# Designing an antibody against D-malate degradation protein R

The target was D-malate degradation protein R from Gammaproteobacteria, possibly a single domain of it: MDKLEAMRVYRHVVETQSFARASELLGLPRSTVSRMIKDLENSLAVQLLQRTTRKLSVTTDGQNYYAECKKILGDIAALESSFPGKAGQPRGRFKIGLPAVAGPALHFAGNTELYGALS

The starting antibody Fv, with each chain numbered sequentially: VH: QVQLVQSGGEVKKPGASVKVSCKASGYTFTDYEISWVRQAPGQGLEWMGWIDFNNGNTNYEQKFQGRVTMTTDTSTGTAYMELRSLTSDDTAVYYCARTNINAELYTPTSGMDVWGQGTTVTVSS VL: DIQLTQSPDSLAVSLGERATINCKSSQSLYNEDFDKNALAWYQQKPGQPPKLLIYWASTRASGVPDRFSGSGSGTDFTLTISSLQAEDVAVYYCQQDVQDPLTFGGGTKVDIK

Modelled complex:
């Protein structure tokens, strides 16, 4: 399981409150989005989302994990924007225009300015 | 082995309250909601509300709002439904039933797969 | 609120013949997150709680004989008993759980002709 991809998928699901909307934004099948989140929950041994036939909601652990995911992904984006010659424009594959994600080795660059910016 | 066992039937006077218990056994009850459904004599099924065993959140059908309170005791795996200000129109069999909230599956199941045996509440003067 | 209308109110069917029960909803029961329709079917015999037969419109619950099948989508749904048995005499209910409040159809009484 690609942990950074799973974190990115999770962020979109939390922000849209919908597997279908996140699927549309990510360009992934809806079943793939749902499965990736469940696999992430299994790897963490915690429930991040509560799923019923009526609603999708975020658990307390899920909200805490979401806040940290935003920080890590934001730090990666900030690191990428710091290289000389960058126009400072994020590269988005989605309607929201999220910044491009660097490799996992860079996840603790120490930049937290983007935490909470994408609510 | 999976079962919901309800408290015994009760006879009440108008204006009183009733509290029905529903004890869950044989499964991980924090993975489920409990719905309360009633059935007046000779009538269909009427949903009253649900309670989430994990966090105690509730949602009540509008006609019962203000008269019903649903609670859980997670240490015993027991759900409770209290209906206040009873009238003869509240004479019914009251069922608890569970619905899955996806702890074990990628997709939740729909429907209420396990029902209690029912508790007859009779309201008469 | 979603209203569910069952038809017919009652039917009588000869043993071994097909029984068909319809459920029509006032709104779509489609859940886009799971690509399924959130409709369940129940069987209830006198003095007993309802028993789940079908969920997600067409998935048979564990232990339910394969003569029971569900079909339909959106607003129109059908429960079919392909070969009625004596033990199938009961009242049948549809129920939606796509949104709160959860609602039931009015029931269909099935008898042997």
């Amino acid at each position: 399981m690609d942990k950074l991809e799973a974190m990115r998928v999770y962020r979109h699901v939390v922000e849209t409150q919908s597997f279908a909307r996140a699927s549309e934004l990510l360009g992934l099948p809806r079943s793939t989005v749902s499965r990736m989140i469940k696999d992430l929950e299994n790897s963490l041994a915690v429930q991040l989302l509560q799923r019923t036939t009526r609603k999708l909601s975020v658990t307390t652990d899920g909200q805490n994990y979401y806040a940290e995911c935003k920080k890590i992904l934001g730090d990666i984006a900030a690191l990428e924007s710091s290289f000389p010659g960058k126009a400072g424009q994020p590269r988005g594959r989605f309607k929201i225009g999220l910044p491009a994600v660097a490799g996992p080795a860079l996840h603790f660059a120490g930049n937290t300015e983007l935490y909470g910016a994408l609510s | 082995q999976v079962q919901l066992v309800q408290s015994g039937g009760e006879v009440k006077k108008p204006g009183a309250s009733v509290k029905v218990s529903c004890k869950a056994s044989g499964y991980t009850f924090t993975d489920y909601e409990i719905s309360w459904v009633r059935q007046a004599p000779g009538q269909g099924l009427e949903w009253m509300g649900w309670i989430d065993f994990n966090n105690g959140n509730t949602n009540y059908e509008q006609k019962f709002q203000g008269r019903v309170t649903m609670t859980t005791d997670t240490s015993t795996g027991t759900a409770y439904m209290e209906l206040r200000s009873l009238t003869s129109d509240d004479t019914a069999v009251y069922y608890c039933a569970r619905t899955n909230i996806n702890a074990e599956l990628y997709t939740p199941t729909s429907g209420m797969d396990v029902w209690g045996q029912g508790t007859t509440v009779t309201v008469s003067s | 609120d979603i209203q569910l209308t069952q038809s017919p109110d009652s039917l009588a069917v000869s043993l071994g013949e097909r029984a068909t029960i319809n459920c029509k909803s006032s709104q779509s029961l489609y859940n886009e997150d799971f690509d399924k329709n959130a409709l369940a079917w129940y069987q209830q015999k006198p003095g007993q709680p309802p028993k789940l037969l079908i969920y997600w419109a067409s998935t048979r619950a564990s232990g339910v004989p394969d003569r029971f099948s569900g079909s339909g989508s959106g607003t129109d749904f059908t429960l079919t008993i392909s070969s009625l048995q004596a033990e199938d005499v009961a009242v049948y209910y549809c129920q939606q759980d796509v949104q709160d409040p959860l609602t039931f159809g009015g029931g269909t009484k099935v008898d042997i002709k």

Every structure and outcome here came from computational prediction, not from a laboratory measurement.

## Light CDR3 at Thr53 and Arg54

The first variant, light p.Asp97Trp, replaced an aspartate that lay against target Thr53 and made a backbone hydrogen bond to it. With this mutation, contact with the target was predicted to weaken sharply. The antibody could no longer be placed reliably, perhaps because tryptophan was too bulky for the site. The starting design remained the incumbent, the best so far.

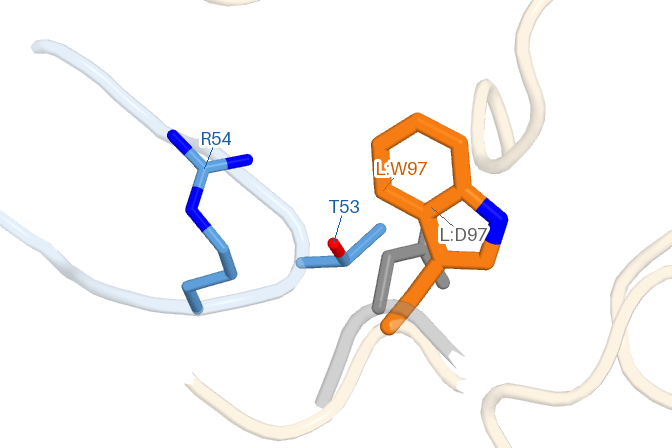
Light p.Asp97Trp overlaid on the earlier pose near target Thr53 and Arg54, with the old side chain gray, the new one orange and target residues blue. Throughout, dashed lines are the polar contacts of just the one model drawn; the text counts only contacts that most of the models share.

Light p.Leu102Ala shortened a leucine that rested on target Arg54. Predicted binding trailed that of the incumbent. The modelled complex was too uncertain to show new contacts, but alanine may have left the arginine's hydrocarbon stem less well supported.

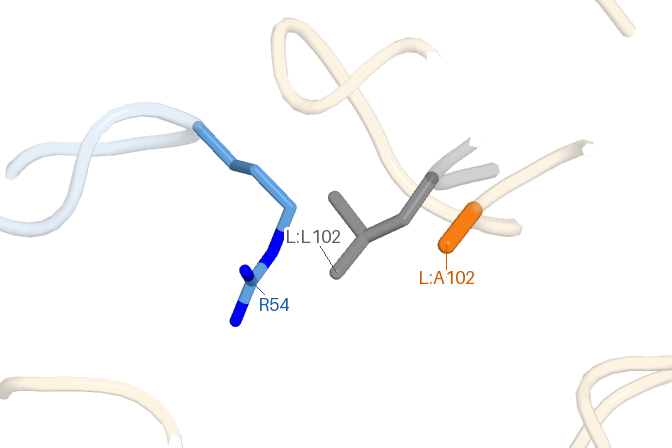
Light p.Leu102Ala beside target Arg54.

## Light CDR1 and heavy CDR3 along the target's helices

In light p.Asp33Ser + p.Asp35Gln, both acids became neutral. Light Asp33 had nestled against target Ser18 and Phe19, hydrogen bonding to Ser18 and the backbone of Phe19 and Ala20, while light Asp35 touched target Arg30. The variant was expected to bind far less tightly, and no dependable arrangement emerged. Aspartate suits the exposed backbone amides at the start of a helix and also complements arginine, so either loss could have mattered.

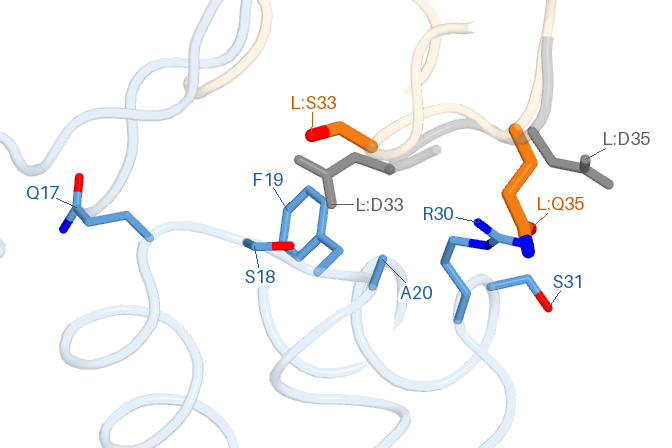
Light p.Asp33Ser + p.Asp35Gln overlaid on the earlier pose, near target Ser18, Phe19, Ala20 and Arg30.

Heavy p.Leu105Tyr + light p.Phe34Lys changed a leucine that grazed target Lys38 and a phenylalanine that leaned on target Phe19. Together, these mutations were predicted to weaken the interaction. The new contacts were unresolved. Trading an aromatic ring for a charge beside Phe19 was a plausible cost, though the larger heavy-chain residue could also have contributed.

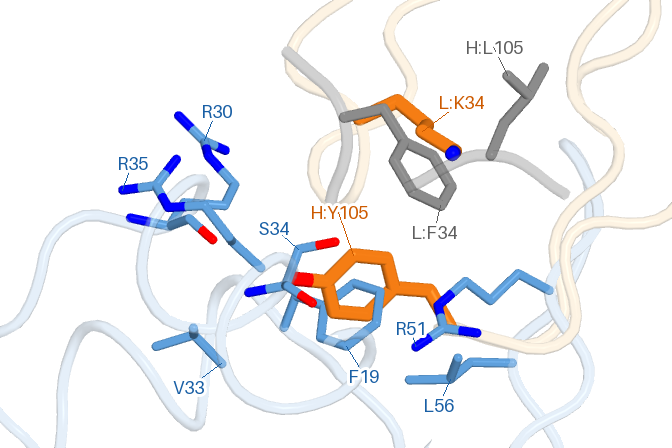
Heavy p.Leu105Tyr + light p.Phe34Lys overlaid on the earlier pose, with target residues including Phe19, Ser34 and Arg51.

Next came heavy p.Tyr106Phe + light p.Leu102Val. The tyrosine had made a backbone hydrogen bond to target Ser34 and lain across Arg35 and Lys38, while the leucine met target Arg54. Modelled binding fell short of the incumbent's. Without a trustworthy structure, the contacts could not explain whether the missing hydroxyl or the shorter aliphatic side chain was responsible.

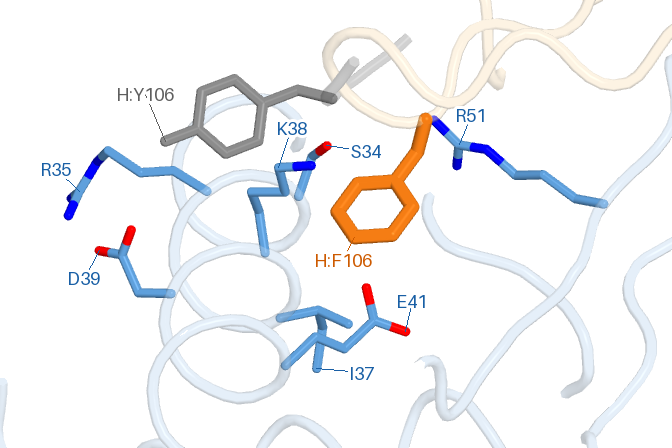
Heavy p.Tyr106Phe near target Ser34, Arg35, Lys38 and Asp39.

Light p.Phe34Ala removed the ring that met target Phe19 and changed nothing else. Afterward, the antibody was expected to hold the target less tightly. Its position was uncertain, but this isolated mutation suggested that ring-to-ring packing was worth keeping.

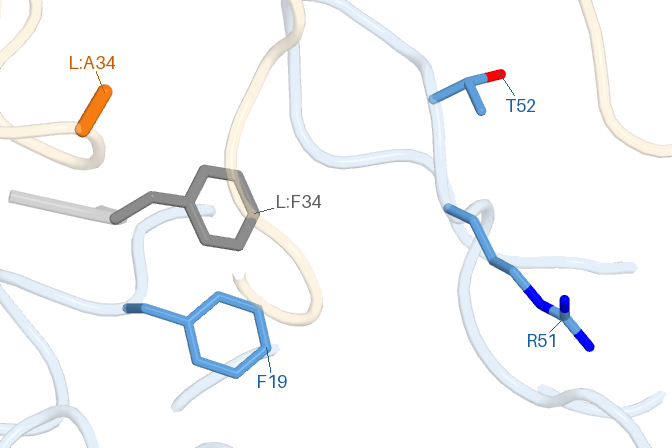
Light p.Phe34Ala with target Phe19, Arg51 and Thr52.

Heavy p.Ala103Asp + light p.Phe34Tyr altered that same ring, along with an alanine that made a backbone hydrogen bond to target Lys38. With both applied, contact was predicted to strengthen, and this variant became the incumbent. Light Tyr34 kept the aromatic packing against target Phe19, while heavy Asp103 found no lasting partner. The contacts did not explain the gain, and neither mutation could be credited alone.

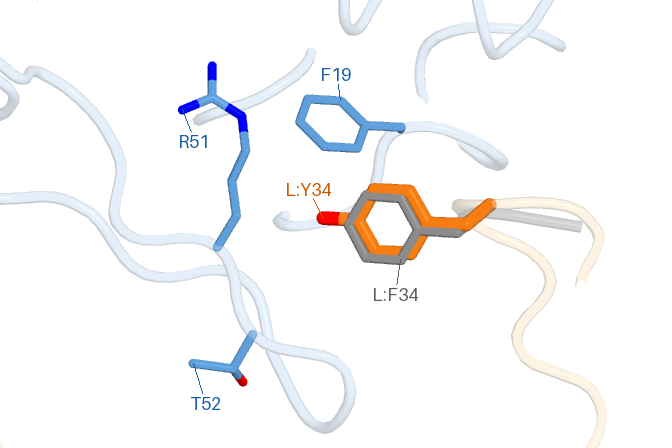
Light p.Phe34Tyr with target Phe19, Arg51 and Thr52.

On that background, heavy p.Asp103Lys + p.Tyr106Gly replaced the unpartnered aspartate and a tyrosine that now contacted target Ser34, Arg35, Lys38 and Asp39. Computed binding surpassed the incumbent's, so both mutations were carried forward. Heavy Lys103 made a backbone hydrogen bond to target Lys38 and reached Gln47, packing against it and hydrogen bonding to it. Heavy Gly106 only skimmed target Ser34, Lys38 and Arg51. Glycine's small size and flexibility may have let the loop settle, though this comparison could not separate the mutations.

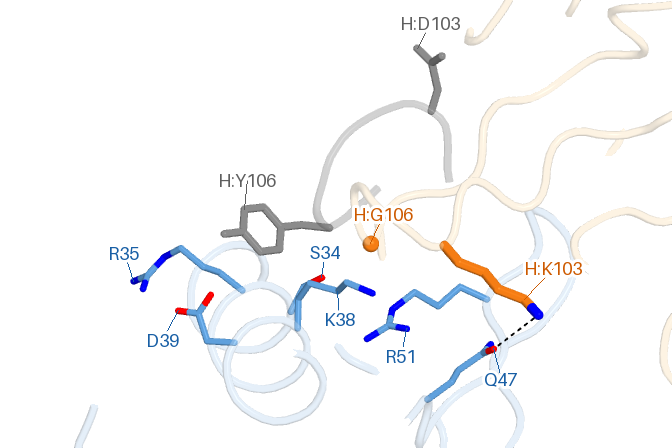
Heavy p.Asp103Lys + p.Tyr106Gly near target Ser34, Lys38, Gln47 and Arg51.

## Polar contacts at Gln50 and Arg30

Heavy p.Asp52Ser + light p.Asp35Glu shortened a residue hydrogen bonded to target Gln50 and lengthened one that now formed a salt bridge with target Arg30. The resulting antibody was predicted to bind much less tightly. Light Glu35 preserved the salt bridge, whereas heavy Ser52 had no persistent contact and heavy Asn54 took up hydrogen bonding to Gln50. That substitute bond may have been a poor replacement, or the longer glutamate may have strained its loop.

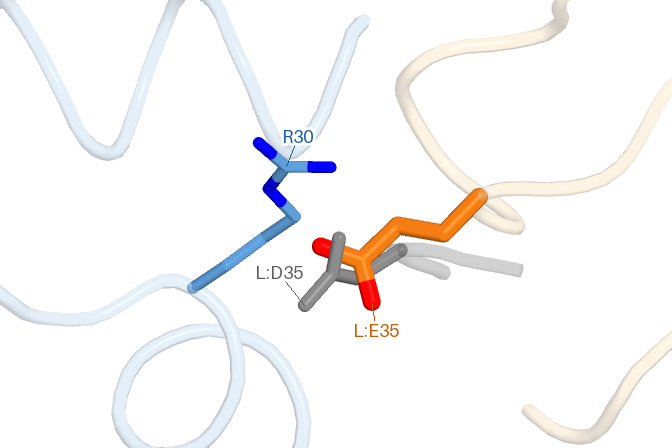
Light p.Asp35Glu beside target Arg30.

Light p.Tyr30Arg exchanged a tyrosine that hydrogen bonded to target Arg30. With arginine in its place, the modelled interaction weakened. The new side chain brought positive charge close to target Arg30, and light Glu32 lost its packing against target Ala20. Repulsion probably disturbed the loop.

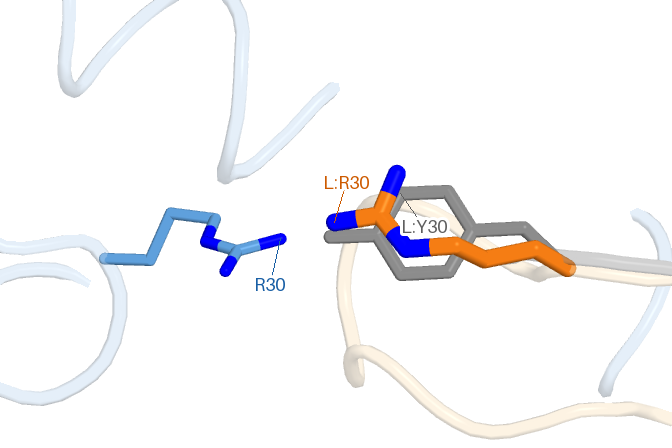
Light p.Tyr30Arg beside target Arg30.

## The heavy loops and light CDR3 around Gln47 to Arg54

Heavy p.Lys103Asp restored aspartate where lysine had engaged target Gln47 and Lys38. Predicted binding exceeded that of the incumbent, and this variant took its place. Heavy Asp103 merely brushed Lys38, but heavy Asn100 now met target Thr52, and heavy Asn102 hydrogen bonded to the backbone of target Arg51. Light Leu102 lost contact with target Arg54.

Aspartate may have helped indirectly, by shaping the loop or complementing a positively charged surface. This design differed from the earlier Asp103 incumbent only by heavy p.Tyr106Gly, so the glycine was also favored in its own right.

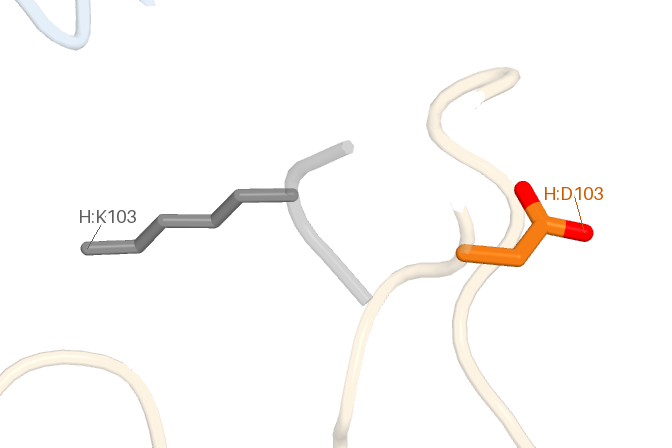
Heavy p.Lys103Asp, with the previous antibody overlaid on the new pose and no target residue near enough to draw.

Heavy p.Glu33Lys + p.Asn100Phe changed the glutamate that formed a salt bridge with target Arg54 and the asparagine against target Thr52. Following these mutations, binding was expected to be far looser. Heavy Lys33 scarcely reached Thr52, and heavy Phe100 only grazed target Arg51. Light Asp97 gained a salt bridge to Arg54, but heavy Trp50 lost its packing there, and heavy Asn102 lost its bond to the Arg51 backbone. Charge reversal, added bulk or both likely disrupted this patch.

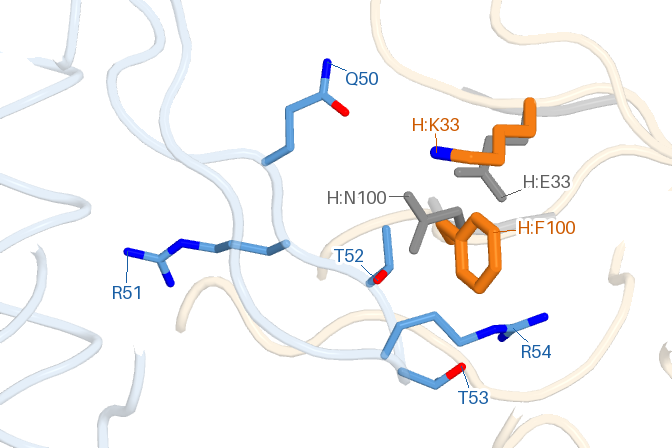
Heavy p.Glu33Lys + p.Asn100Phe along target Gln50 through Arg54.

Light p.Asp97Tyr revisited the aspartate that sat against target Thr53 with a backbone hydrogen bond. When tyrosine was introduced, predicted contact weakened greatly, and no convincing binding geometry was found. As with tryptophan, a large aromatic side chain seemed a poor substitute for a compact acid near target Arg54.

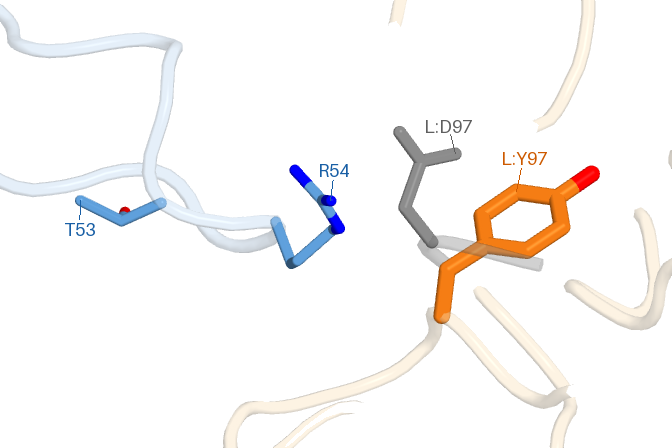
Light p.Asp97Tyr near target Thr53 and Arg54.

Heavy p.Asp31Tyr + p.Leu105Ile involved residues with only glancing contacts, the aspartate to target Gln47 and the leucine to target Ser34, Lys38 and Arg51. Computed binding resembled that of the incumbent, which was retained. Heavy Tyr31 settled against Gln47 and heavy Ile105 made a backbone hydrogen bond to Arg51, but these additions apparently brought no net benefit.

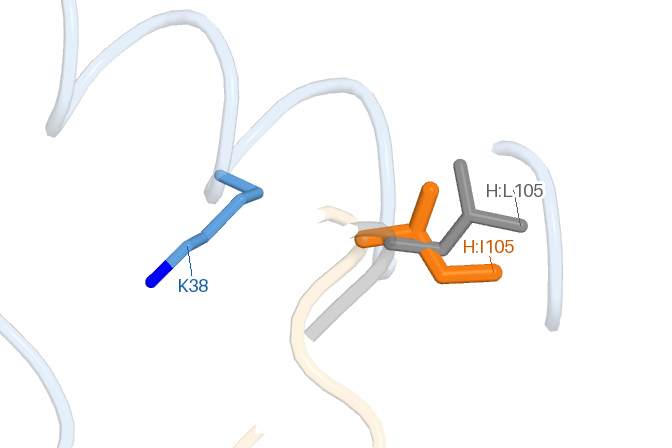
Heavy p.Leu105Ile near target Lys38.

## What the target wants from a binder

The best design carried heavy p.Ala103Asp + heavy p.Tyr106Gly + light p.Phe34Tyr. Its interface was modelled with confidence, and its predicted binding was far better than at the start.

Its sequence: VH: QVQLVQSGGEVKKPGASVKVSCKASGYTFTDYEISWVRQAPGQGLEWMGWIDFNNGNTNYEQKFQGRVTMTTDTSTGTAYMELRSLTSDDTAVYYCARTNINDELGTPTSGMDVWGQGTTVTVSS VL: DIQLTQSPDSLAVSLGERATINCKSSQSLYNEDYDKNALAWYQQKPGQPPKLLIYWASTRASGVPDRFSGSGSGTDFTLTISSLQAEDVAVYYCQQDVQDPLTFGGGTKVDIK

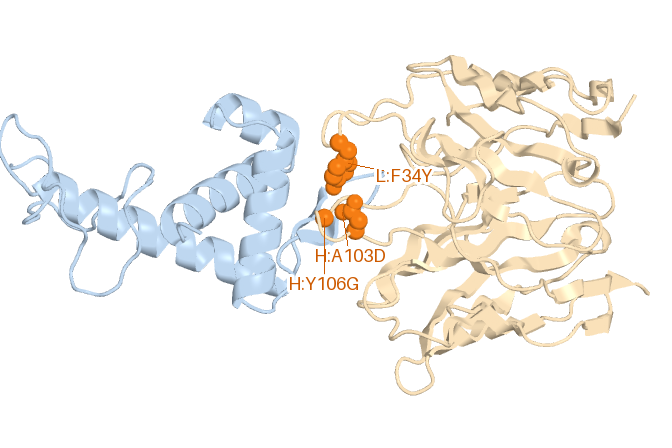
The final complex, with the target pale blue, the antibody pale orange and side chains that differ from the start as orange spheres.

The predictions favored acidic and aromatic partners for the target's arginines. Target Arg54 paired with heavy Glu33 and light Asp100 and rested against heavy Trp50, while target Arg30 met light Tyr30, Glu32 and Asp35. They also favored an aromatic ring at light 34 against target Phe19, and designs that kept compact aspartates at light 33, light 97 and heavy 52, facing target Ser18 to Ala20, Thr53 and Gln50 respectively. In heavy CDR3, the preferred combination was Asp103 with Gly106, which left Asn100, Asn102 and Pro108 lying along target Arg51 to Thr53.

The predictions argued against large rings at light 97, alanine at light 34 or 102, and positive charge beside target Arg30 and probably Arg54. They did not reliably reward extra contacts at a mutated position, where the fit of the surrounding loop appeared to matter more.